Side-chain replacements in a nanobody against a DUF5615 protein

The target is a bacterial DUF5615 domain-containing protein: MIRFLVDAHLPFRLVRLLRERGYDALHTSELPRGNATKDSEINALSLREKRVVVSKDADFIQSLILRGEPYKLLLVSTGNISNQVLEALFLEQLDVLCELLNTYRYVELGRAEIVAHL

The starting nanobody, numbered sequentially along its chain: QVQLQESGGGLVQPGGSLRLSCAASGFTSSKAVLSWVRQAPGEGREWVSSIKWNSSFKFYAKSVKGRFTIARDNVKNTLYLLMDSLKSDDTAVYYCAKGDGIVPGDLSSWGQGTQVTVSS

Predicted starting complex, target first:
Amino acid sequence: MIRFLVDAHLPFRLVRLLRERGYDALHTSELPRGNATKDSEINALSLREKRVVVSKDADFIQSLILRGEPYKLLLVSTGNISNQVLEALFLEQLDVLCELLNTYRYVELGRAEIVAHL
Amino acid sequence: QVQLQESGGGLVQPGGSLRLSCAASGFTSSKAVLSWVRQAPGEGREWVSSIKWNSSFKFYAKSVKGRFTIARDNVKNTLYLLMDSLKSDDTAVYYCAKGDGIVPGDLSSWGQGTQVTVSS
């Protein structure tokens, strides 16, 4: 079963919803440095615990391609939508997202489409 | 039972366009995931694109994003792949497939395929 590490720029409620679905999910606000957690620390935890990093930050793409970190990336590229809309979209597509993440290391979630990379 | 029949393949020059069709029957369309999967000579099957029958939400491999568009017509039970800006790397047999997921190993029904050849 996929494990998640949700970046601080995404709502904590998303982690709660994932946990209600039975997933092992962490929010970066739960880490010792909280919202000050650096990307290198997120990448290290991702690799160590085999957690898919869920983030809006496209900078993770470069580190994934060049250095193979994080373990896997789910990039949220939905733009400015409400947290409620984002959470609903994420949960509606969750089964397919997890299926893709078993095969692909980089998956991008948009408003109307998902793109699987690497 | 489940029947999938592809058509619309052919020979096209680089930069050209094609529209593939897949006539689908024999399933409850409301929960199906329909997919295009391609196979070049001597290679494994490569997932291209999928759509849930009951949703307008679309799924693409990076290699075709921005060039290919998946679509469906639920009245005609037909899946389409609109292919633009074709490249030689797109040369393959294109299969329509149905399943509960999008990974090729989870696709339970397959068409016979239609050949697409991109050559100058």

All structures and binding effects here come from computation, not experiment.

1. Problem: The starting nanobody is the first incumbent, the design to beat. What does Asp106→Ser in its CDR3 loop do? Solution: It is predicted to stabilize the complex. Asp106 holds a negative charge near the target's Glu99, whereas serine forms a hydrogen bond with that glutamate. Trading repulsion for a polar partner probably explains the gain. The binder's Lys52 also picks up a hydrogen bond to the backbone of target Glu92. Ser106 is carried forward.

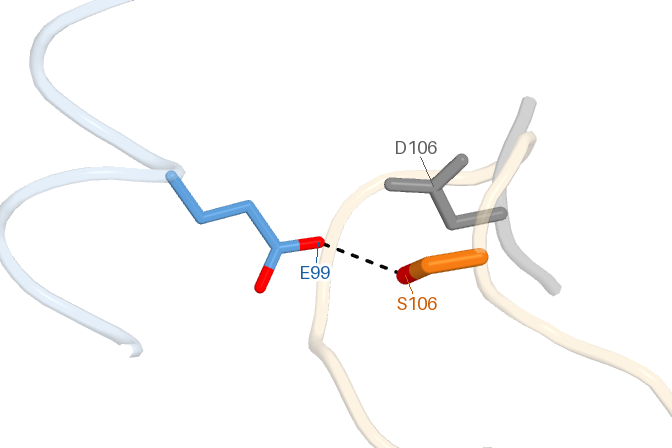
Asp106→Ser beside Glu99, with the old side chain gray, the new one orange and the target blue. Here and below, any dashes link polar atoms that lie close in one sampled model; some don't hold up in repeat predictions, and the text doesn't count them.

2. Problem: How does Gly101→Lys, also in CDR3, fare? Solution: It comes out behind in the prediction. Glycine only grazes the target's Glu99, while lysine rests against it, but the hydrogen bond from binder Ser106 to Glu99 disappears. A positive charge near an acid looks attractive, yet here it seems to displace a better interaction. Gly101 stays.

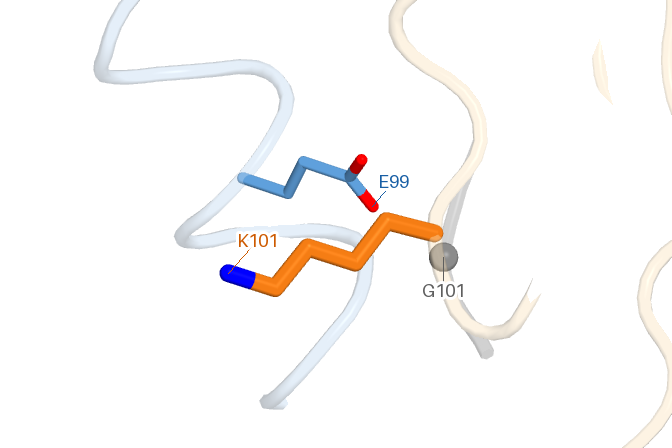
Gly101→Lys with the target's Glu99.

3. Problem: In CDR2, what follows from Lys58→Arg? Solution: The replacement is expected to hurt, so lysine remains. Either residue makes backbone-to-backbone hydrogen bonds with the target's Ala112 and Ile114. These unchanged contacts do not explain the loss.

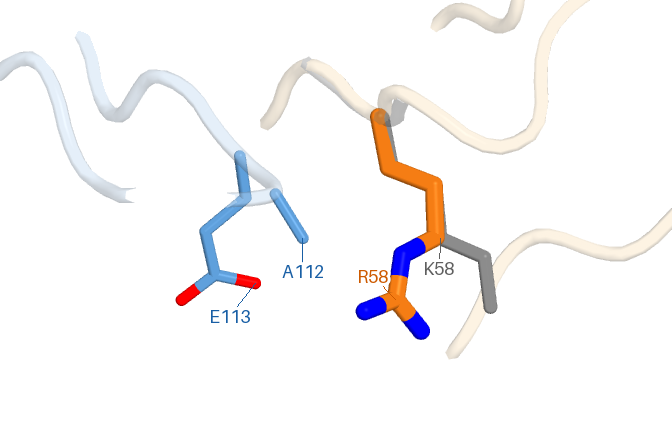
Lys58→Arg near target residues Ala112 and Glu113.

4. Problem: And Lys58→His, at the same site? Solution: Histidine is predicted to diminish binding. The main chain still pairs with target Ala112 and Ile114, again leaving the cause unclear. A position that binds through its backbone is not necessarily free to vary, and the incumbent keeps Lys58.

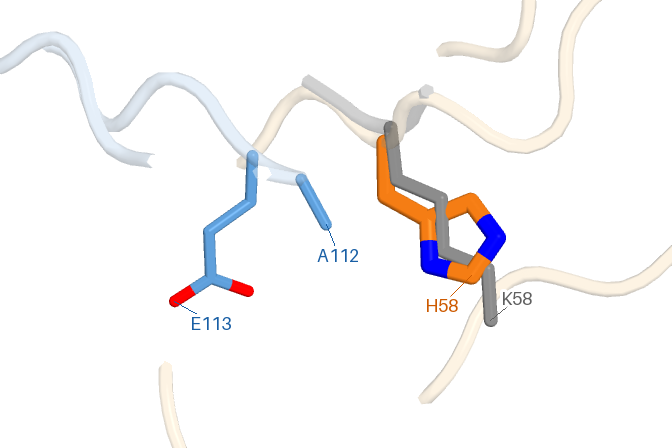
Lys58→His near target residues Ala112 and Glu113.

5. Problem: What happens with Lys52→Arg, elsewhere in CDR2? Solution: Arginine comes out ahead in the prediction. Lysine hydrogen-bonds to the target's Gln93 and the backbone of Glu92. Arginine keeps the bond to Gln93 and, in this model, exchanges the other for a salt bridge with target Asp95. Its longer reach and broad guanidinium group probably suit these polar helix residues. Arg52 joins Ser106 in the incumbent.

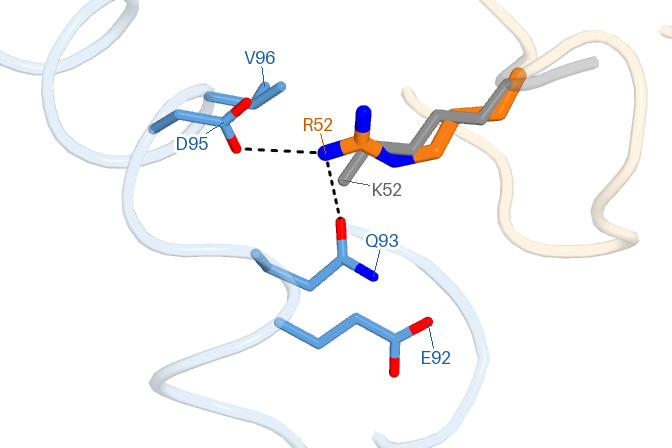
Lys52→Arg among the target's Glu92, Gln93, Asp95 and Val96.

6. Problem: Ile102→Val removes a carbon from a CDR3 side chain. What is the effect? Solution: Predicted binding is about the same. Both residues nestle against the target's Val96 and Leu100 and hydrogen-bond through their backbone to Glu99. Valine apparently covers this hydrophobic patch adequately, but with no clear gain, Ile102 stays.

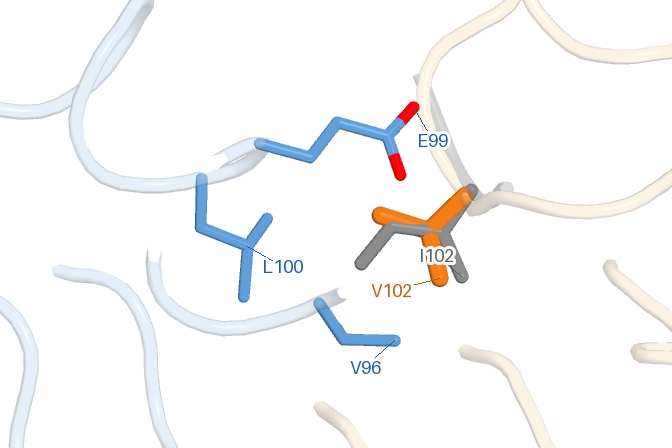
Ile102→Val with the target's Val96, Glu99 and Leu100.

7. Problem: Back in CDR2, how does Arg52→Ala compare with the incumbent? Solution: It is predicted to destabilize the complex greatly. The hydrogen bond to target Gln93 and the salt bridge to Asp95 both vanish, and alanine makes no lasting contact. A methyl group presumably lacks both the reach and the polarity this site calls for. Arg52 is retained.

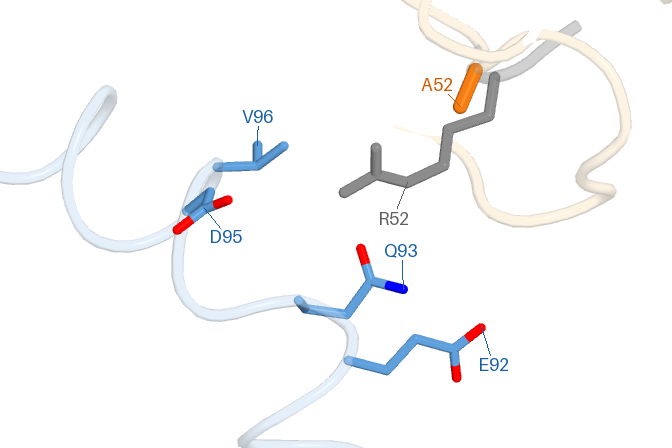
Arg52→Ala with the target's Glu92, Gln93, Asp95 and Val96.

8. Problem: What comes of putting an amide into CDR3 with Ile102→Gln? Solution: The variant falls far behind in the prediction and is dropped. Isoleucine lies against target Val96 and Leu100, but the glutamine variant cannot be placed reliably, so its contacts are unknown. A reasonable inference is that a polar group pays heavily for shedding water beside these nonpolar residues.

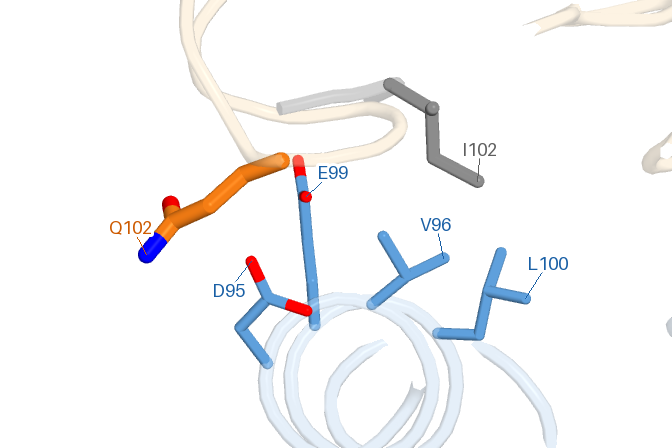
Ile102→Gln laid onto the incumbent's pose, with the target's Asp95, Val96, Glu99 and Leu100.

9. Problem: One residue along, what does Val103→Tyr do? Solution: It is expected to hurt. Tyrosine preserves valine's contact and backbone hydrogen bond with target Glu99, and it also touches and hydrogen-bonds to target Asn102. The binder's own Ile102 gains contact with Glu99 as well. These additions do not account for the loss, although the large polar ring may be costly to accommodate. The incumbent stands.

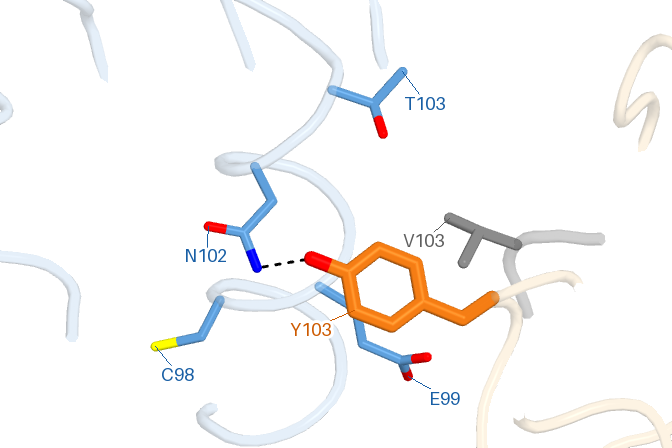
Val103→Tyr with the target's Cys98, Glu99, Asn102 and Thr103.

10. Problem: Arg52→Glu reverses a charge in CDR2. How does the complex respond? Solution: The replacement is predicted to diminish binding and is set aside. Glutamate still hydrogen-bonds to target Gln93, but it cannot form a salt bridge with Asp95, another acid. The surviving bond may be why the penalty is milder than with alanine.

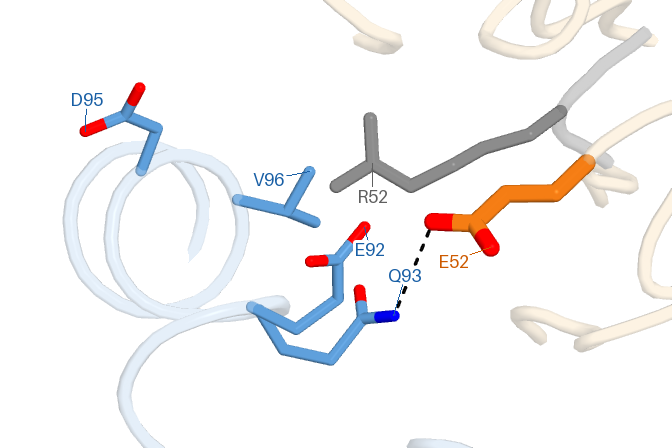
Arg52→Glu with the target's Glu92, Gln93, Asp95 and Val96.

11. Problem: What about adding a charge to CDR3 with Ile102→Arg? Solution: This is predicted to destabilize the complex severely. No dependable binding arrangement emerges to compare with isoleucine's fit against target Val96 and Leu100. Together with the valine and glutamine trials, this suggests that the site needs a compact hydrophobic side chain, despite the acidic Glu99 nearby. Ile102 remains.

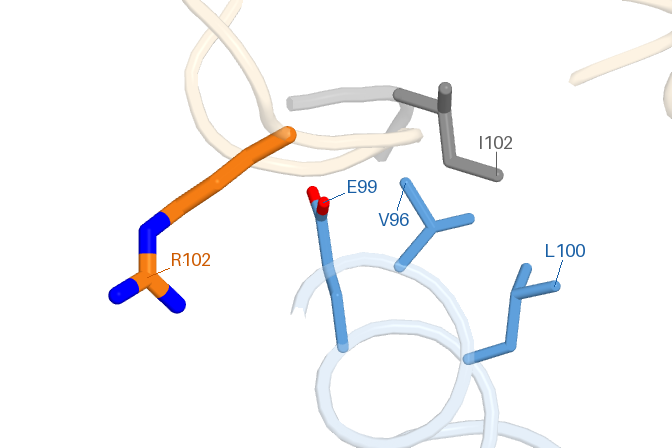
Ile102→Arg laid onto the incumbent's pose, with the target's Val96, Glu99 and Leu100.

12. Problem: Where does Gly101→Asn in CDR3 leave the design? Solution: It comes out behind in the prediction. Unlike glycine, asparagine hydrogen-bonds to the backbone of target Asp95 and presses against Val96 and Glu99. Meanwhile, Glu99 loses its hydrogen bonds to the binder's Ser106 and to the backbone of Ile102 and Val103. The new contacts seem to come at the expense of the rest of the loop, and glycine is kept.

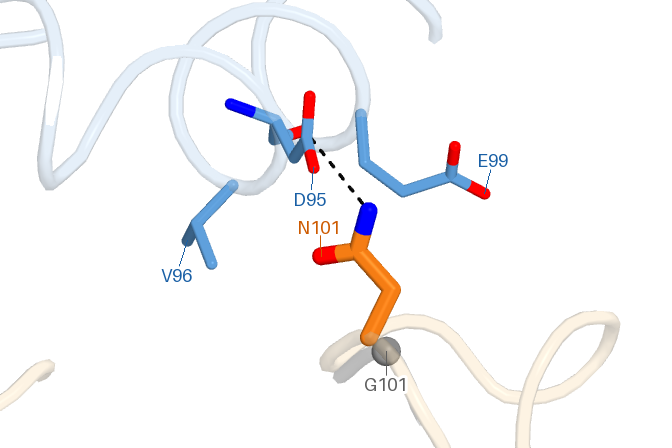
Gly101→Asn with the target's Asp95, Val96 and Glu99.

13. Problem: How does a nonpolar choice there, Gly101→Val, turn out? Solution: Valine is expected to hurt badly and is not adopted. Glycine merely brushes target Glu99, and the variant gives no trustworthy bound structure to inspect. Since lysine and asparagine also lose, the loop may need glycine's small size or backbone freedom to settle around Glu99.

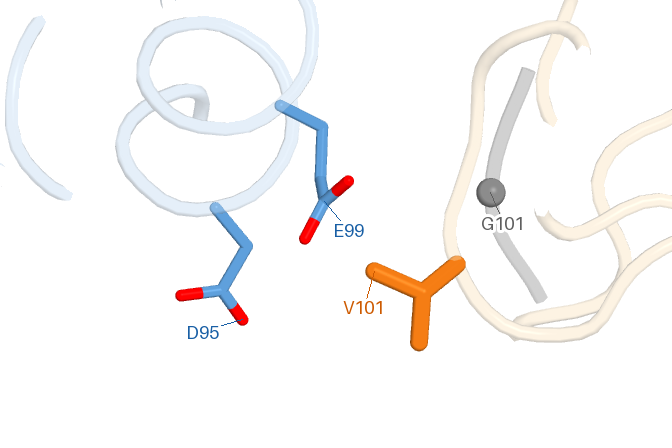
Gly101→Val with the target's Asp95 and Glu99.

14. Problem: In CDR2, what is the result of Phe57→Arg? Solution: It is predicted to diminish binding sharply. The phenyl ring sits against the target's helical Leu89 and Gln93 and the stretch from Arg111 to Ile114. With arginine, the nanobody's placement becomes uncertain. A flexible, charged chain is probably a poor substitute for a flat hydrophobic ring between these segments. Phe57 stays.

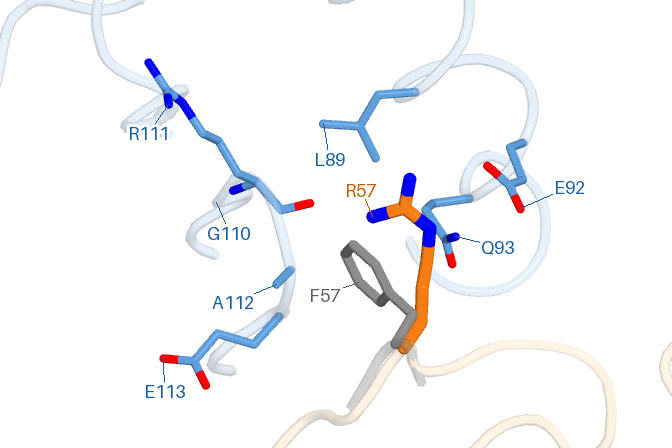
Phe57→Arg laid onto the incumbent's pose, with the target's Leu89, Glu92, Gln93 and Gly110 through Glu113.

15. Problem: What does removing a CDR2 side chain by Arg52→Gly bring? Solution: The prediction puts it far behind the incumbent, which is unchanged. Glycine has nothing to replace arginine's links to target Gln93 and Asp95, and no reliable complex is found. Losing those links is the likely cause, perhaps compounded by a looser loop.

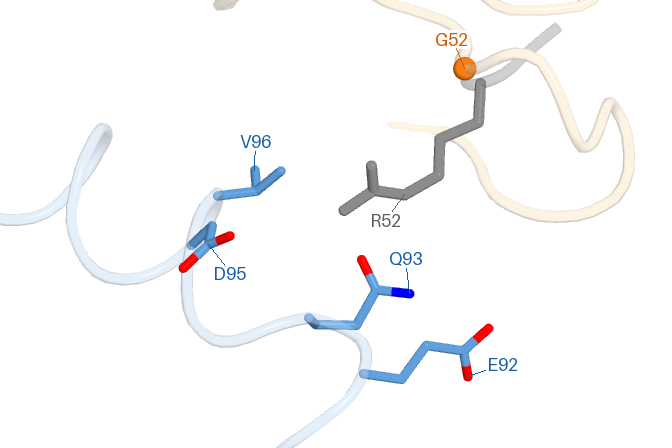
Arg52→Gly with the target's Glu92, Gln93, Asp95 and Val96.

16. Problem: How does Val103→Leu in CDR3 perform? Solution: It is predicted to boost binding greatly. Leucine keeps the contact and backbone hydrogen bond with target Glu99 and also reaches Leu100. Elsewhere, binder Arg52 settles against target Gln93. The longer aliphatic chain probably extends the hydrophobic interface without disturbing the loop. Leu103 enters the incumbent.

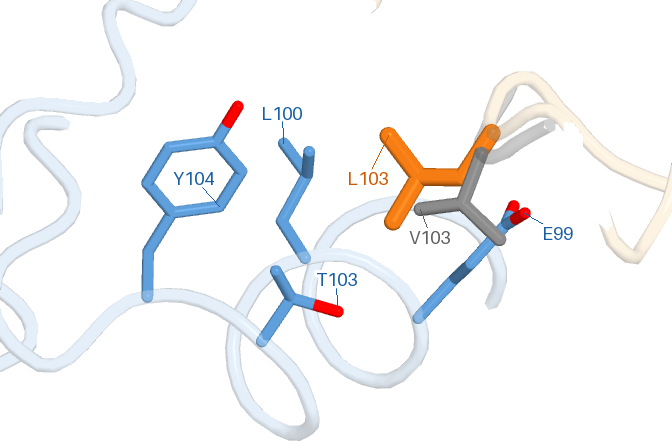
Val103→Leu with the target's Glu99, Leu100, Thr103 and Tyr104.

17. Problem: What happens on switching to its isomer, Leu103→Ile? Solution: Isoleucine is predicted to destabilize the complex. The interactions with target Glu99 persist, but the contact with Leu100 is lost. Like valine, isoleucine branches next to the backbone, whereas leucine branches farther out, so shape appears to matter beyond hydrophobicity alone. Leu103 is kept.

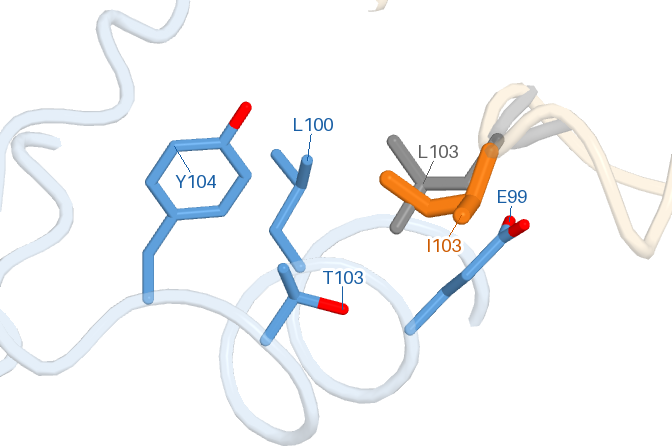
Leu103→Ile with the target's Glu99, Leu100, Thr103 and Tyr104.

The best design overall carries Lys52→Arg/Val103→Leu/Asp106→Ser. It comes out far ahead of the starting nanobody in the prediction, and its interface is modelled with confidence.

Its sequence is: QVQLQESGGGLVQPGGSLRLSCAASGFTSSKAVLSWVRQAPGEGREWVSSIRWNSSFKFYAKSVKGRFTIARDNVKNTLYLLMDSLKSDDTAVYYCAKGDGILPGSLSSWGQGTQVTVSS

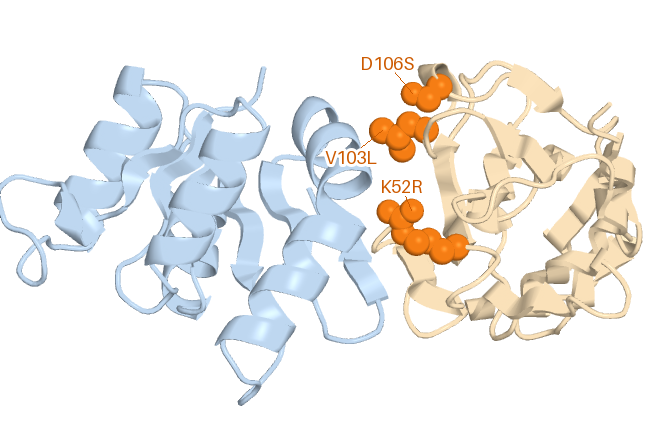
The whole final complex, with the target pale blue, the binder pale orange and the side chains that differ from the start as orange spheres.

What, then, does this target want from a binder? The predictions favor one that pairs with its strand while gripping the neighboring helical surface. In the final model, the backbones of binder Lys58, Tyr60 and Lys62 hydrogen-bond along target Ala112, Ile114 and Ala116. Binder Trp47 lies against target Leu100, Tyr104 and Ala116, binder Phe59 meets target Val96 and Ile114, and binder Lys65 forms a salt bridge with target Glu113. Of these binder positions, only 58 is varied, and lysine is preferred there to arginine or histidine for reasons the contacts do not reveal.

The favored hydrophobic side chains on the binder are phenylalanine at 57, isoleucine or valine at 102 to cover target Val96 and Leu100, and leucine at 103 to reach Leu100. For the polar contacts, the predictions favor arginine at 52, which in the final model engages target Gln93, Asp95 and the backbone of Glu92. They also favor a neutral serine at 106 and glycine at 101, which appears to preserve the hydrogen bonds between CDR3 and target Glu99.

The predictions argue against an acid at binder position 52 or 106, a tiny residue at 52, arginine at 57, a polar or charged group at 102, and tyrosine or a β-branched residue in place of leucine at 103. They also disfavor every side chain tried at 101, even those that add contacts of their own.